# Designing a nanobody against the toxin RelE

The target is the toxin RelE from Aliarcobacter.

Target sequence: MIVKATSQFFKKRDSLISKGIISLEEYEETRDRFKANPKDPKIRPHKIDCKKSQTIISISIVNKQERILVNMKDCDDTIAIFSWIGKHREYEKIIKDSRNCKSIFIDCEEAQKALEV

Starting nanobody, numbered sequentially along the chain: QVQLVESGGGLVQAGGSLRLSCAASGRTQFAYAMGWFRQAPGKEREFVAAIDWFSGSTYYADSVKGRFTISRDNAKNTVYLQMNSLKPEDTAVYYCAAKVKWNNRFRSPSLYNYWGQGTQVTVSS

Nothing here is measured in the lab: all structures and effects on binding are computational predictions.

## CDR3 and its neighboring loops

Swapping in W102→F, in the nanobody's CDR3, is predicted to leave it a much weaker binder. The original tryptophan rests against the target's P38, I57, M72 and T78, while its backbone hydrogen-bonds to target T55. With phenylalanine, the model finds no reliable placement for the nanobody. Both residues are aromatic, so this largely nonpolar patch probably needs the broader ring of tryptophan. The starting design remains the parent, the best design so far and the base for the next mutant.

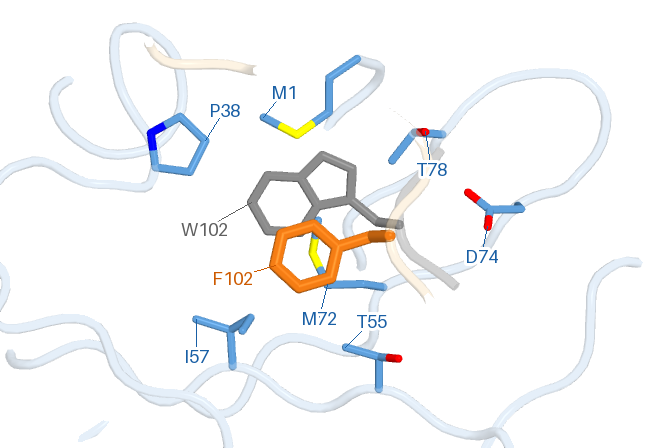
W102→F among target residues P38, T55, I57, M72 and T78, with the old side chain gray, the new one orange and the target's residues blue. Only one of the repeated predictions is pictured each time, with dashes for its possible hydrogen bonds; the text follows the consensus of the predictions, so the two can differ.

Predicted binding by the mutant with Q29→E in CDR1 and N103→R and N104→T in CDR3 trails that of the parent. E29 leans on target N37 just as glutamine does. R103 hydrogen-bonds to target D74 through its backbone, but gains no salt bridge from its charge. T104 gives up the asparagine's hydrogen bonds to target K47 and the backbone of K52, and the nanobody's W102 slips off target P38. Threonine may be too short to replace asparagine here, though any of the mutations could contribute.

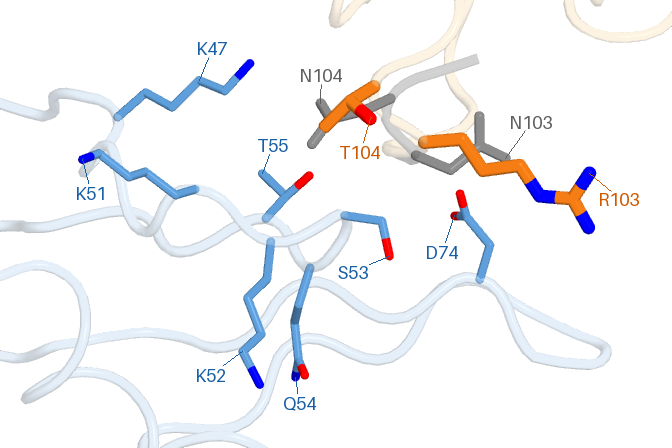
N104→T and N103→R near target residues K47, K52, S53, T55 and D74.

With A31→P, F54→Q and V100→P introduced, one in each CDR, predicted affinity falls sharply. No trustworthy complex emerges, so only the parent offers clues. There, A31 makes a backbone hydrogen bond to target K39, F54 covers target K39, P45, H46 and I57, and V100 grazes target T78. Proline restricts the backbone and lacks an amide hydrogen, while glutamine makes a greasy contact polar. Any of these could be responsible.

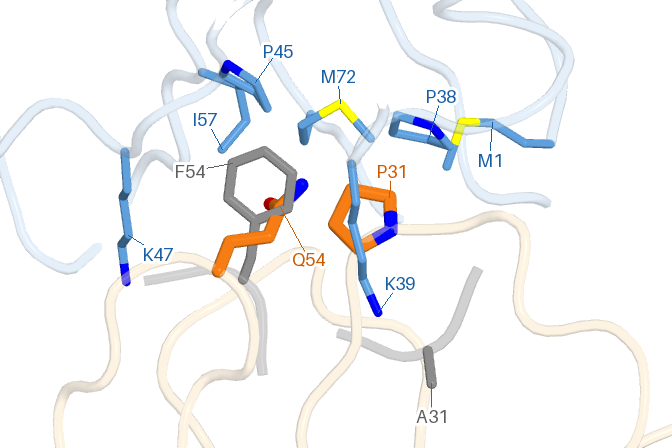
F54→Q and A31→P laid onto the parent's pose, near target residues P38, K39, P45, K47 and I57.

## Charges around target K47 and D74

Given S55→D in CDR2, the nanobody is expected to bind better. Serine only brushes target K47, whereas aspartate forms a salt bridge with it. That lysine already pairs with the nanobody's D52, and more negative charge nearby plausibly suits it. This mutant becomes the parent.

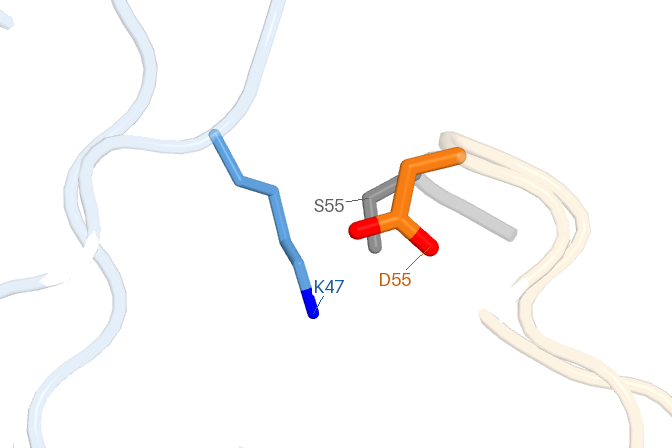
S55→D beside target K47.

Swapping in K101→R in CDR3 leaves an about equally good binder, by prediction. Lysine lies against target D74, and arginine turns that contact into a salt bridge. The new bond brings no clear benefit, perhaps because lysine already supplies a positive charge there. The parent keeps K101.

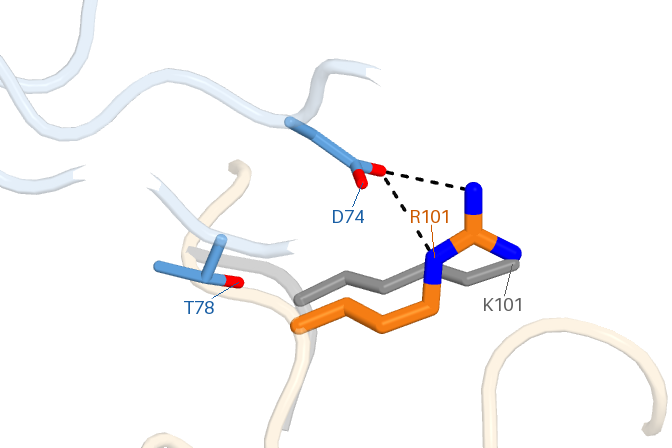
K101→R with target residues D74 and T78.

Computed binding by the mutant combining D55→T, V100→N and W102→F falls short of the parent's. T55 on the nanobody still touches target K47 but cannot form a salt bridge, and N100 lacks the backbone hydrogen bond that valine makes to target T78 in this parent. F102 keeps target I57 and M72 while losing M1, P38 and T78. The nanobody's Y32 also lets go of target K47 and T55. The lost charge and smaller ring are both likely costs, given the earlier single mutants.

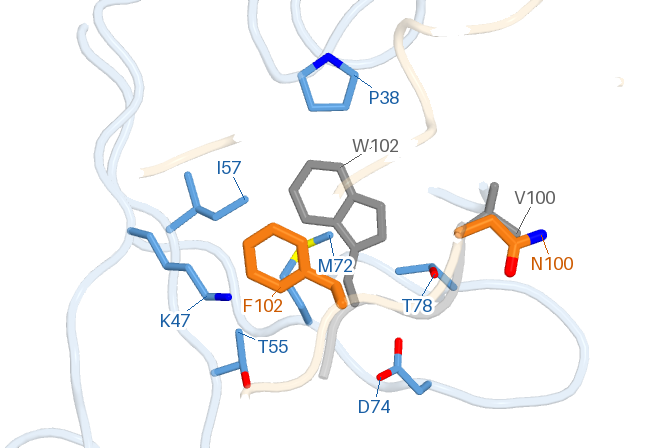
W102→F and V100→N near target residues P38, K47, I57, M72 and T78.

With Y32→W in CDR1 and D52→Q in CDR2, modelled affinity drops. Tryptophan reaches target I57, but loses the tyrosine's hydrogen bond to target K47. Neutral Q52 hardly meets that lysine, and the salt bridge from the nanobody's D55 disappears along with its own. Extra nonpolar contact seems a poor trade for the polar network around the lysine.

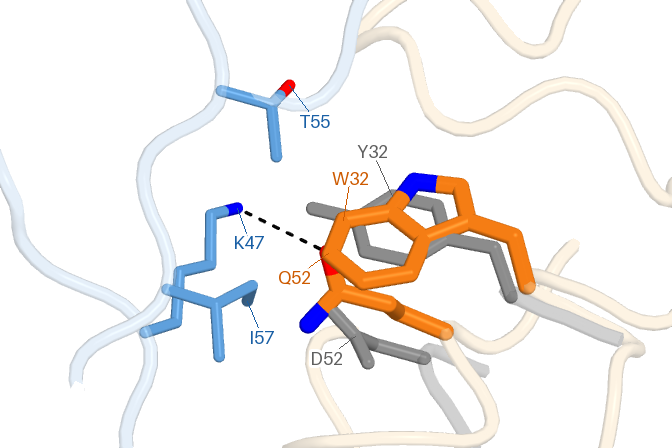
Y32→W and D52→Q near target residues K47, T55 and I57.

If the nanobody is given K101→R and S110→E, both in CDR3, it is predicted to bind much as before. This time arginine simply rests against target D74, as lysine does, so its earlier salt bridge looks undependable. Position 110 makes no lasting contact with the target as either serine or glutamate. Neither mutation is kept.

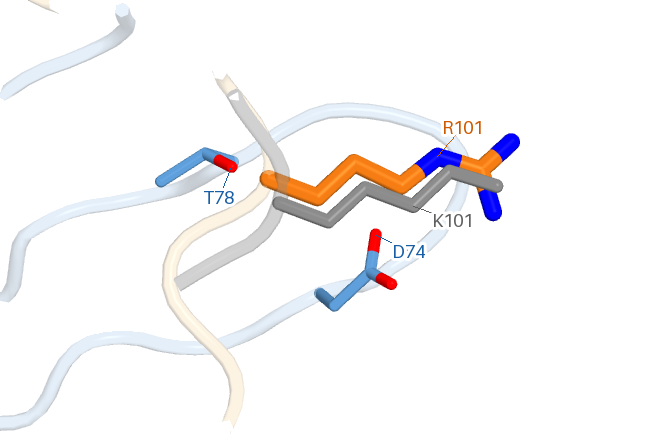
K101→R near target residues D74 and T78.

## Position 100 and the CDR2 tip

Swapping in V100→N alone leaves predicted binding about level with the parent's. Asparagine keeps the hydrogen bond that valine makes to target T78. That bond uses the nanobody's backbone, which may explain why a nonpolar and a polar side chain serve equally well. The parent is unchanged.

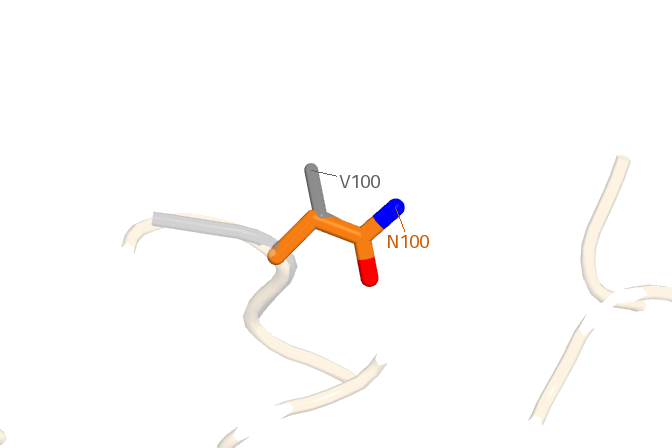
V100→N, with no target residue close enough to be drawn.

Predicted binding by the mutant with W53→L, F54→I and V100→N surpasses that of the parent. At the CDR2 tip, leucine only skims target K39, where tryptophan sits firmly against it. Isoleucine stays on target K39 and K47 but gives up the phenylalanine's contacts with P45, H46 and I57. N100 again preserves the backbone bond to target T78.

Since V100→N alone makes little difference, the smaller CDR2 residues are the likelier source of the gain, although the reduced contacts do not explain it. All three mutations pass into the new parent.

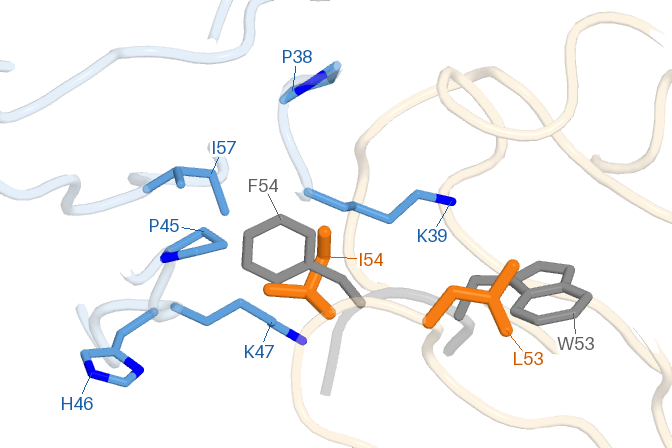
F54→I and W53→L near target residues K39, P45, H46, K47 and I57.

## Positions 52 and 30, and the contacts around them

With D52→W and N103→L introduced, computed affinity falls steeply. W52 lies against target K47 but has no charge to pair with it, and L103 can hydrogen-bond to target D74 only through its backbone. CDR1 rearranges too: F30 leaves target M1 and P38, and Y32 loses its hydrogen bond to target K47. New contacts with target P38 and K39 apparently cannot make up for putting nonpolar side chains opposite charged ones.

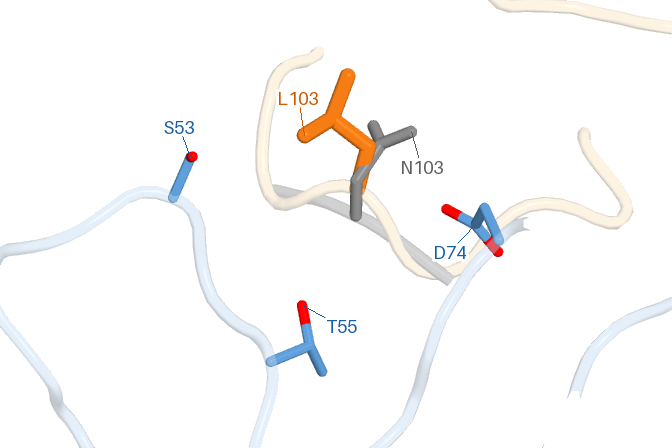
N103→L near target residues S53, T55 and D74.

Give the nanobody F30→Y and D52→Y, and it is expected to bind far worse. The model cannot settle on a convincing complex. In the parent, CDR1's F30 nestles against target M1 and P38, where an added hydroxyl may be unwelcome. Tyrosine at 52 also removes the charge facing target K47, so the blame cannot be assigned to either alone.

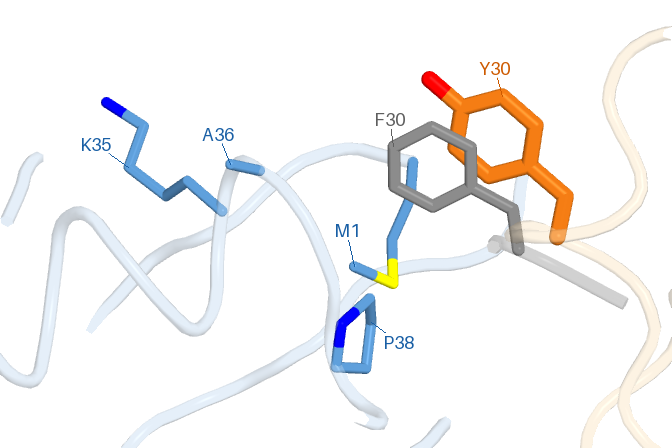
F30→Y near target residues M1, K35, A36 and P38.

Swapping in Q29→S, F30→L and W102→F makes for a much weaker binder in the prediction. S29 still touches target N37, but L30 has no steady hold on the target, leaving the M1 and P38 contacts of phenylalanine behind. F102 meets the same patch as tryptophan, yet its backbone bonds to target K47 instead of T55 and D74. The nanobody's Y32 moves from target K47 and T55 to P38. Smaller side chains at 30 and 102 may let the loops shift out of their preferred arrangement.

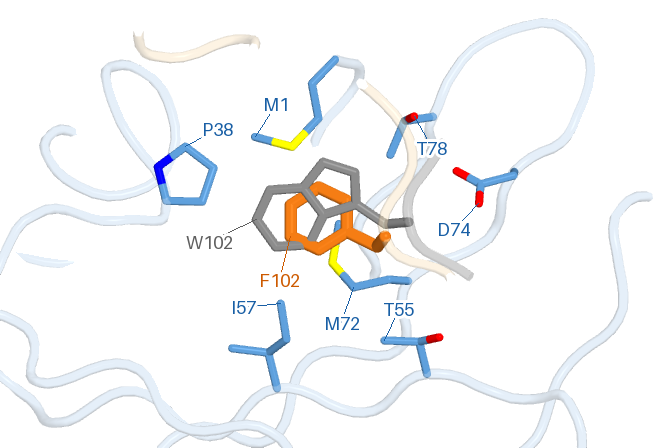
W102→F among target residues M1, P38, T55, I57, M72 and D74.

Modelled binding by the D52→P mutant lags far behind the parent's. The salt bridge to target K47 is gone, and proline makes no stable contact in its place. The nanobody's I54 also loses target K47, and its Y32 no longer rests on target K47 or T55. This lone mutation shows that position 52 matters. Proline may distort the loop as well, but the missing negative charge is common to every replacement tried here.

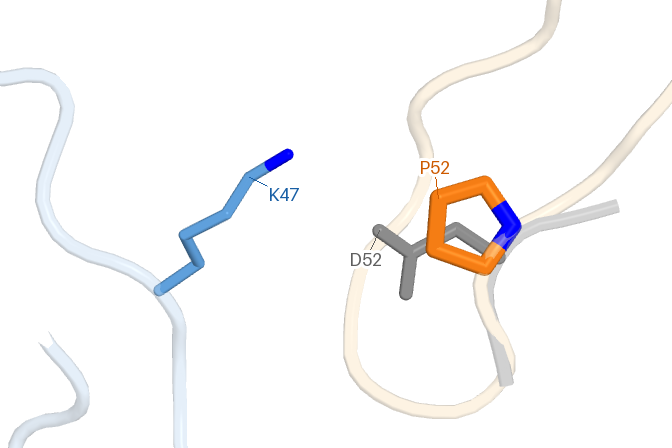
D52→P beside target K47.

## Polar contacts from the three loops

With D55→G, N103→A and N104→V, predicted affinity drops a long way, and no dependable binding geometry is found. In the current parent, D55 is only lightly in touch with target K47, while N103 hydrogen-bonds to target D74 and N104 to target K47. None of the new side chains can form hydrogen bonds, and glycine may loosen CDR2. Stripping these polar groups together probably leaves the target's charges poorly matched.

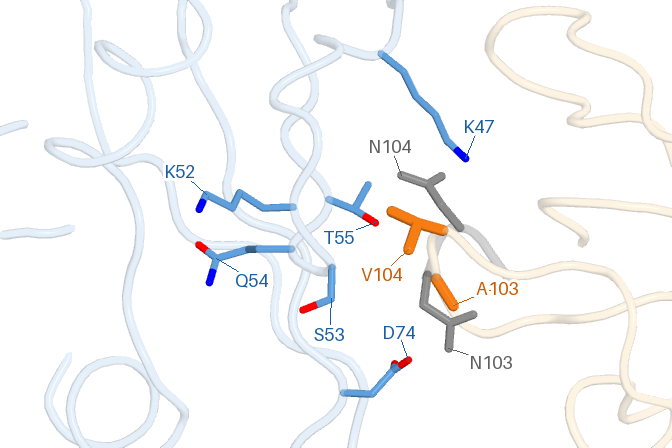
N104→V and N103→A near target residues K47, K52, T55 and D74.

If the nanobody receives Y32→W, D52→R and K101→R, it will likely bind much worse, according to the model. R52 puts a positive charge next to the positive target K47. W32 again gains target I57 at the expense of the hydrogen bond to K47, and the nanobody's N104 loses its bond to that lysine too. R101 forms a salt bridge with target D74 while dropping a hydrogen bond to the backbone of target D76. As K101→R is roughly neutral in an earlier parent, the disruption around the target's K47 is the likelier cause.

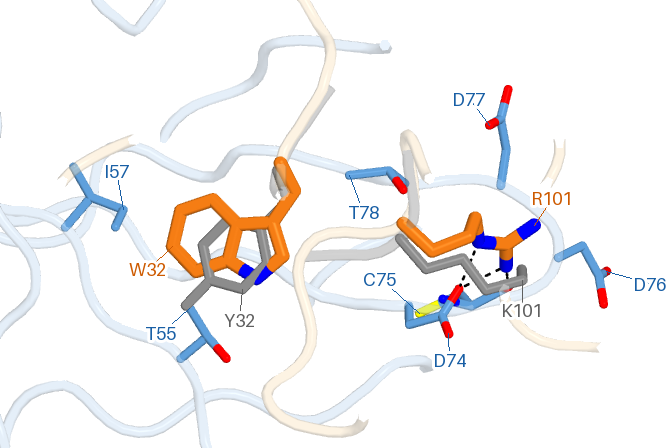
K101→R and Y32→W near target residues T55, I57, D74 and D76.

## The target loop from P38 to K47

Swapping in A31→L in CDR1 and L111→N in CDR3 yields a stronger predicted binder. L31 keeps the alanine's backbone hydrogen bond to target K39, and position 111 has no persistent target contact before or after. The nanobody's I54 now also reaches target H46. The loops may be seated a little differently, but the contacts do not reveal which mutation helps. Both are carried forward.

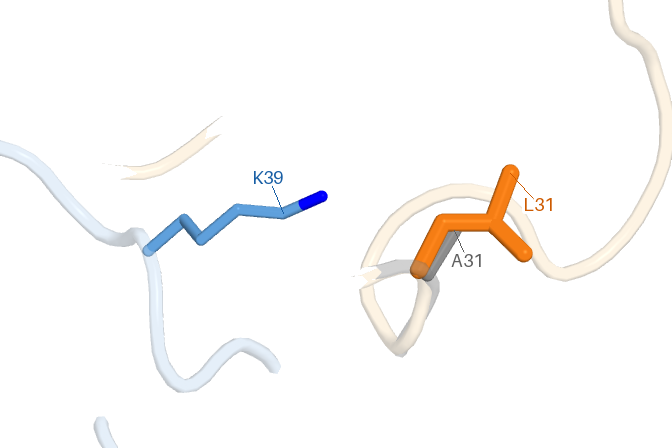
A31→L beside target K39.

Predicted binding by the mutant with T28→S, F30→I and I54→R falls far below the parent's, and its position on the target is uncertain. In the parent, T28 bonds to target K39 through its backbone, which serine could in principle also do. The other changes look riskier: I30 removes the ring that meets target M1 and P38, and R54 brings a positive charge to a spot bordered by target K39, H46 and K47. The parent stands.

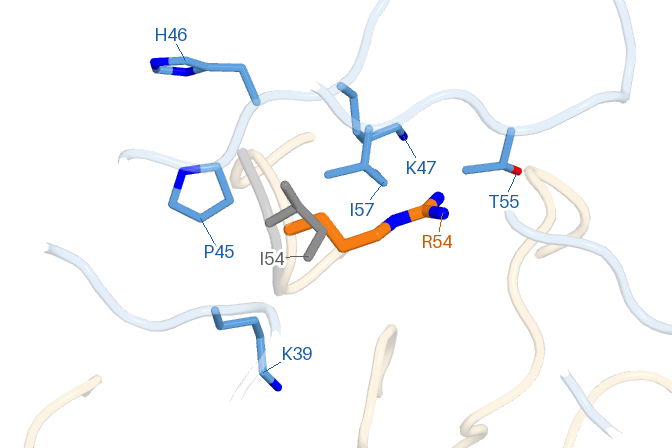
I54→R laid onto the parent's pose, near target residues K39, P45, H46 and K47.

## What RelE wants from a binder

The best design carries A31→L, W53→L, F54→I, S55→D, V100→N and L111→N. It is predicted to bind far better than the starting nanobody, with a confidently modelled interface.

Final sequence: QVQLVESGGGLVQAGGSLRLSCAASGRTQFLYAMGWFRQAPGKEREFVAAIDLIDGSTYYADSVKGRFTISRDNAKNTVYLQMNSLKPEDTAVYYCAAKNKWNNRFRSPSNYNYWGQGTQVTVSS

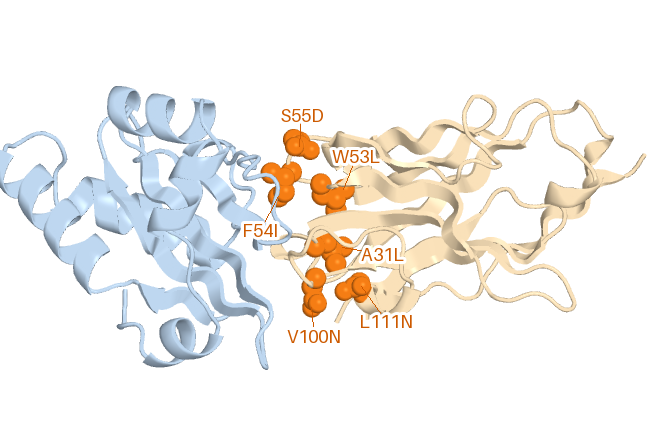
The whole final complex, with the target pale blue, the nanobody pale orange and the side chains that differ from the start as orange spheres.

The predictions favor tryptophan at nanobody position 102, spread across target M1, P38, I57 and M72, and aspartate at 52, paired with target K47. Each position has a single mutant showing a large predicted loss. Around that same lysine, they favor tyrosine at 32 for its hydrogen bond and aspartate at 55, although the latter's salt bridge does not persist in later models.

The evidence elsewhere comes mostly from combined mutations. It favors phenylalanine at nanobody position 30 against target M1 and P38, moderately sized aliphatic residues at 53 and 54, and asparagines at 103 and 104, with N103 hydrogen-bonding to target D74. Positions 28, 31 and 100 bond through their backbones, the first two to target K39 and the last to target T78. Leucine fits at 31, valine or asparagine at 100, and lysine or arginine at 101.

The predictions disfavor shrinking the aromatic residues at nanobody positions 30 and 102, placing positive charge near target K47, trading polar partners of target K47 and D74 for nonpolar ones, and putting proline at these loop contacts. Above all, they favor keeping the nanobody's W102 and D52 in place while tuning the residues around them.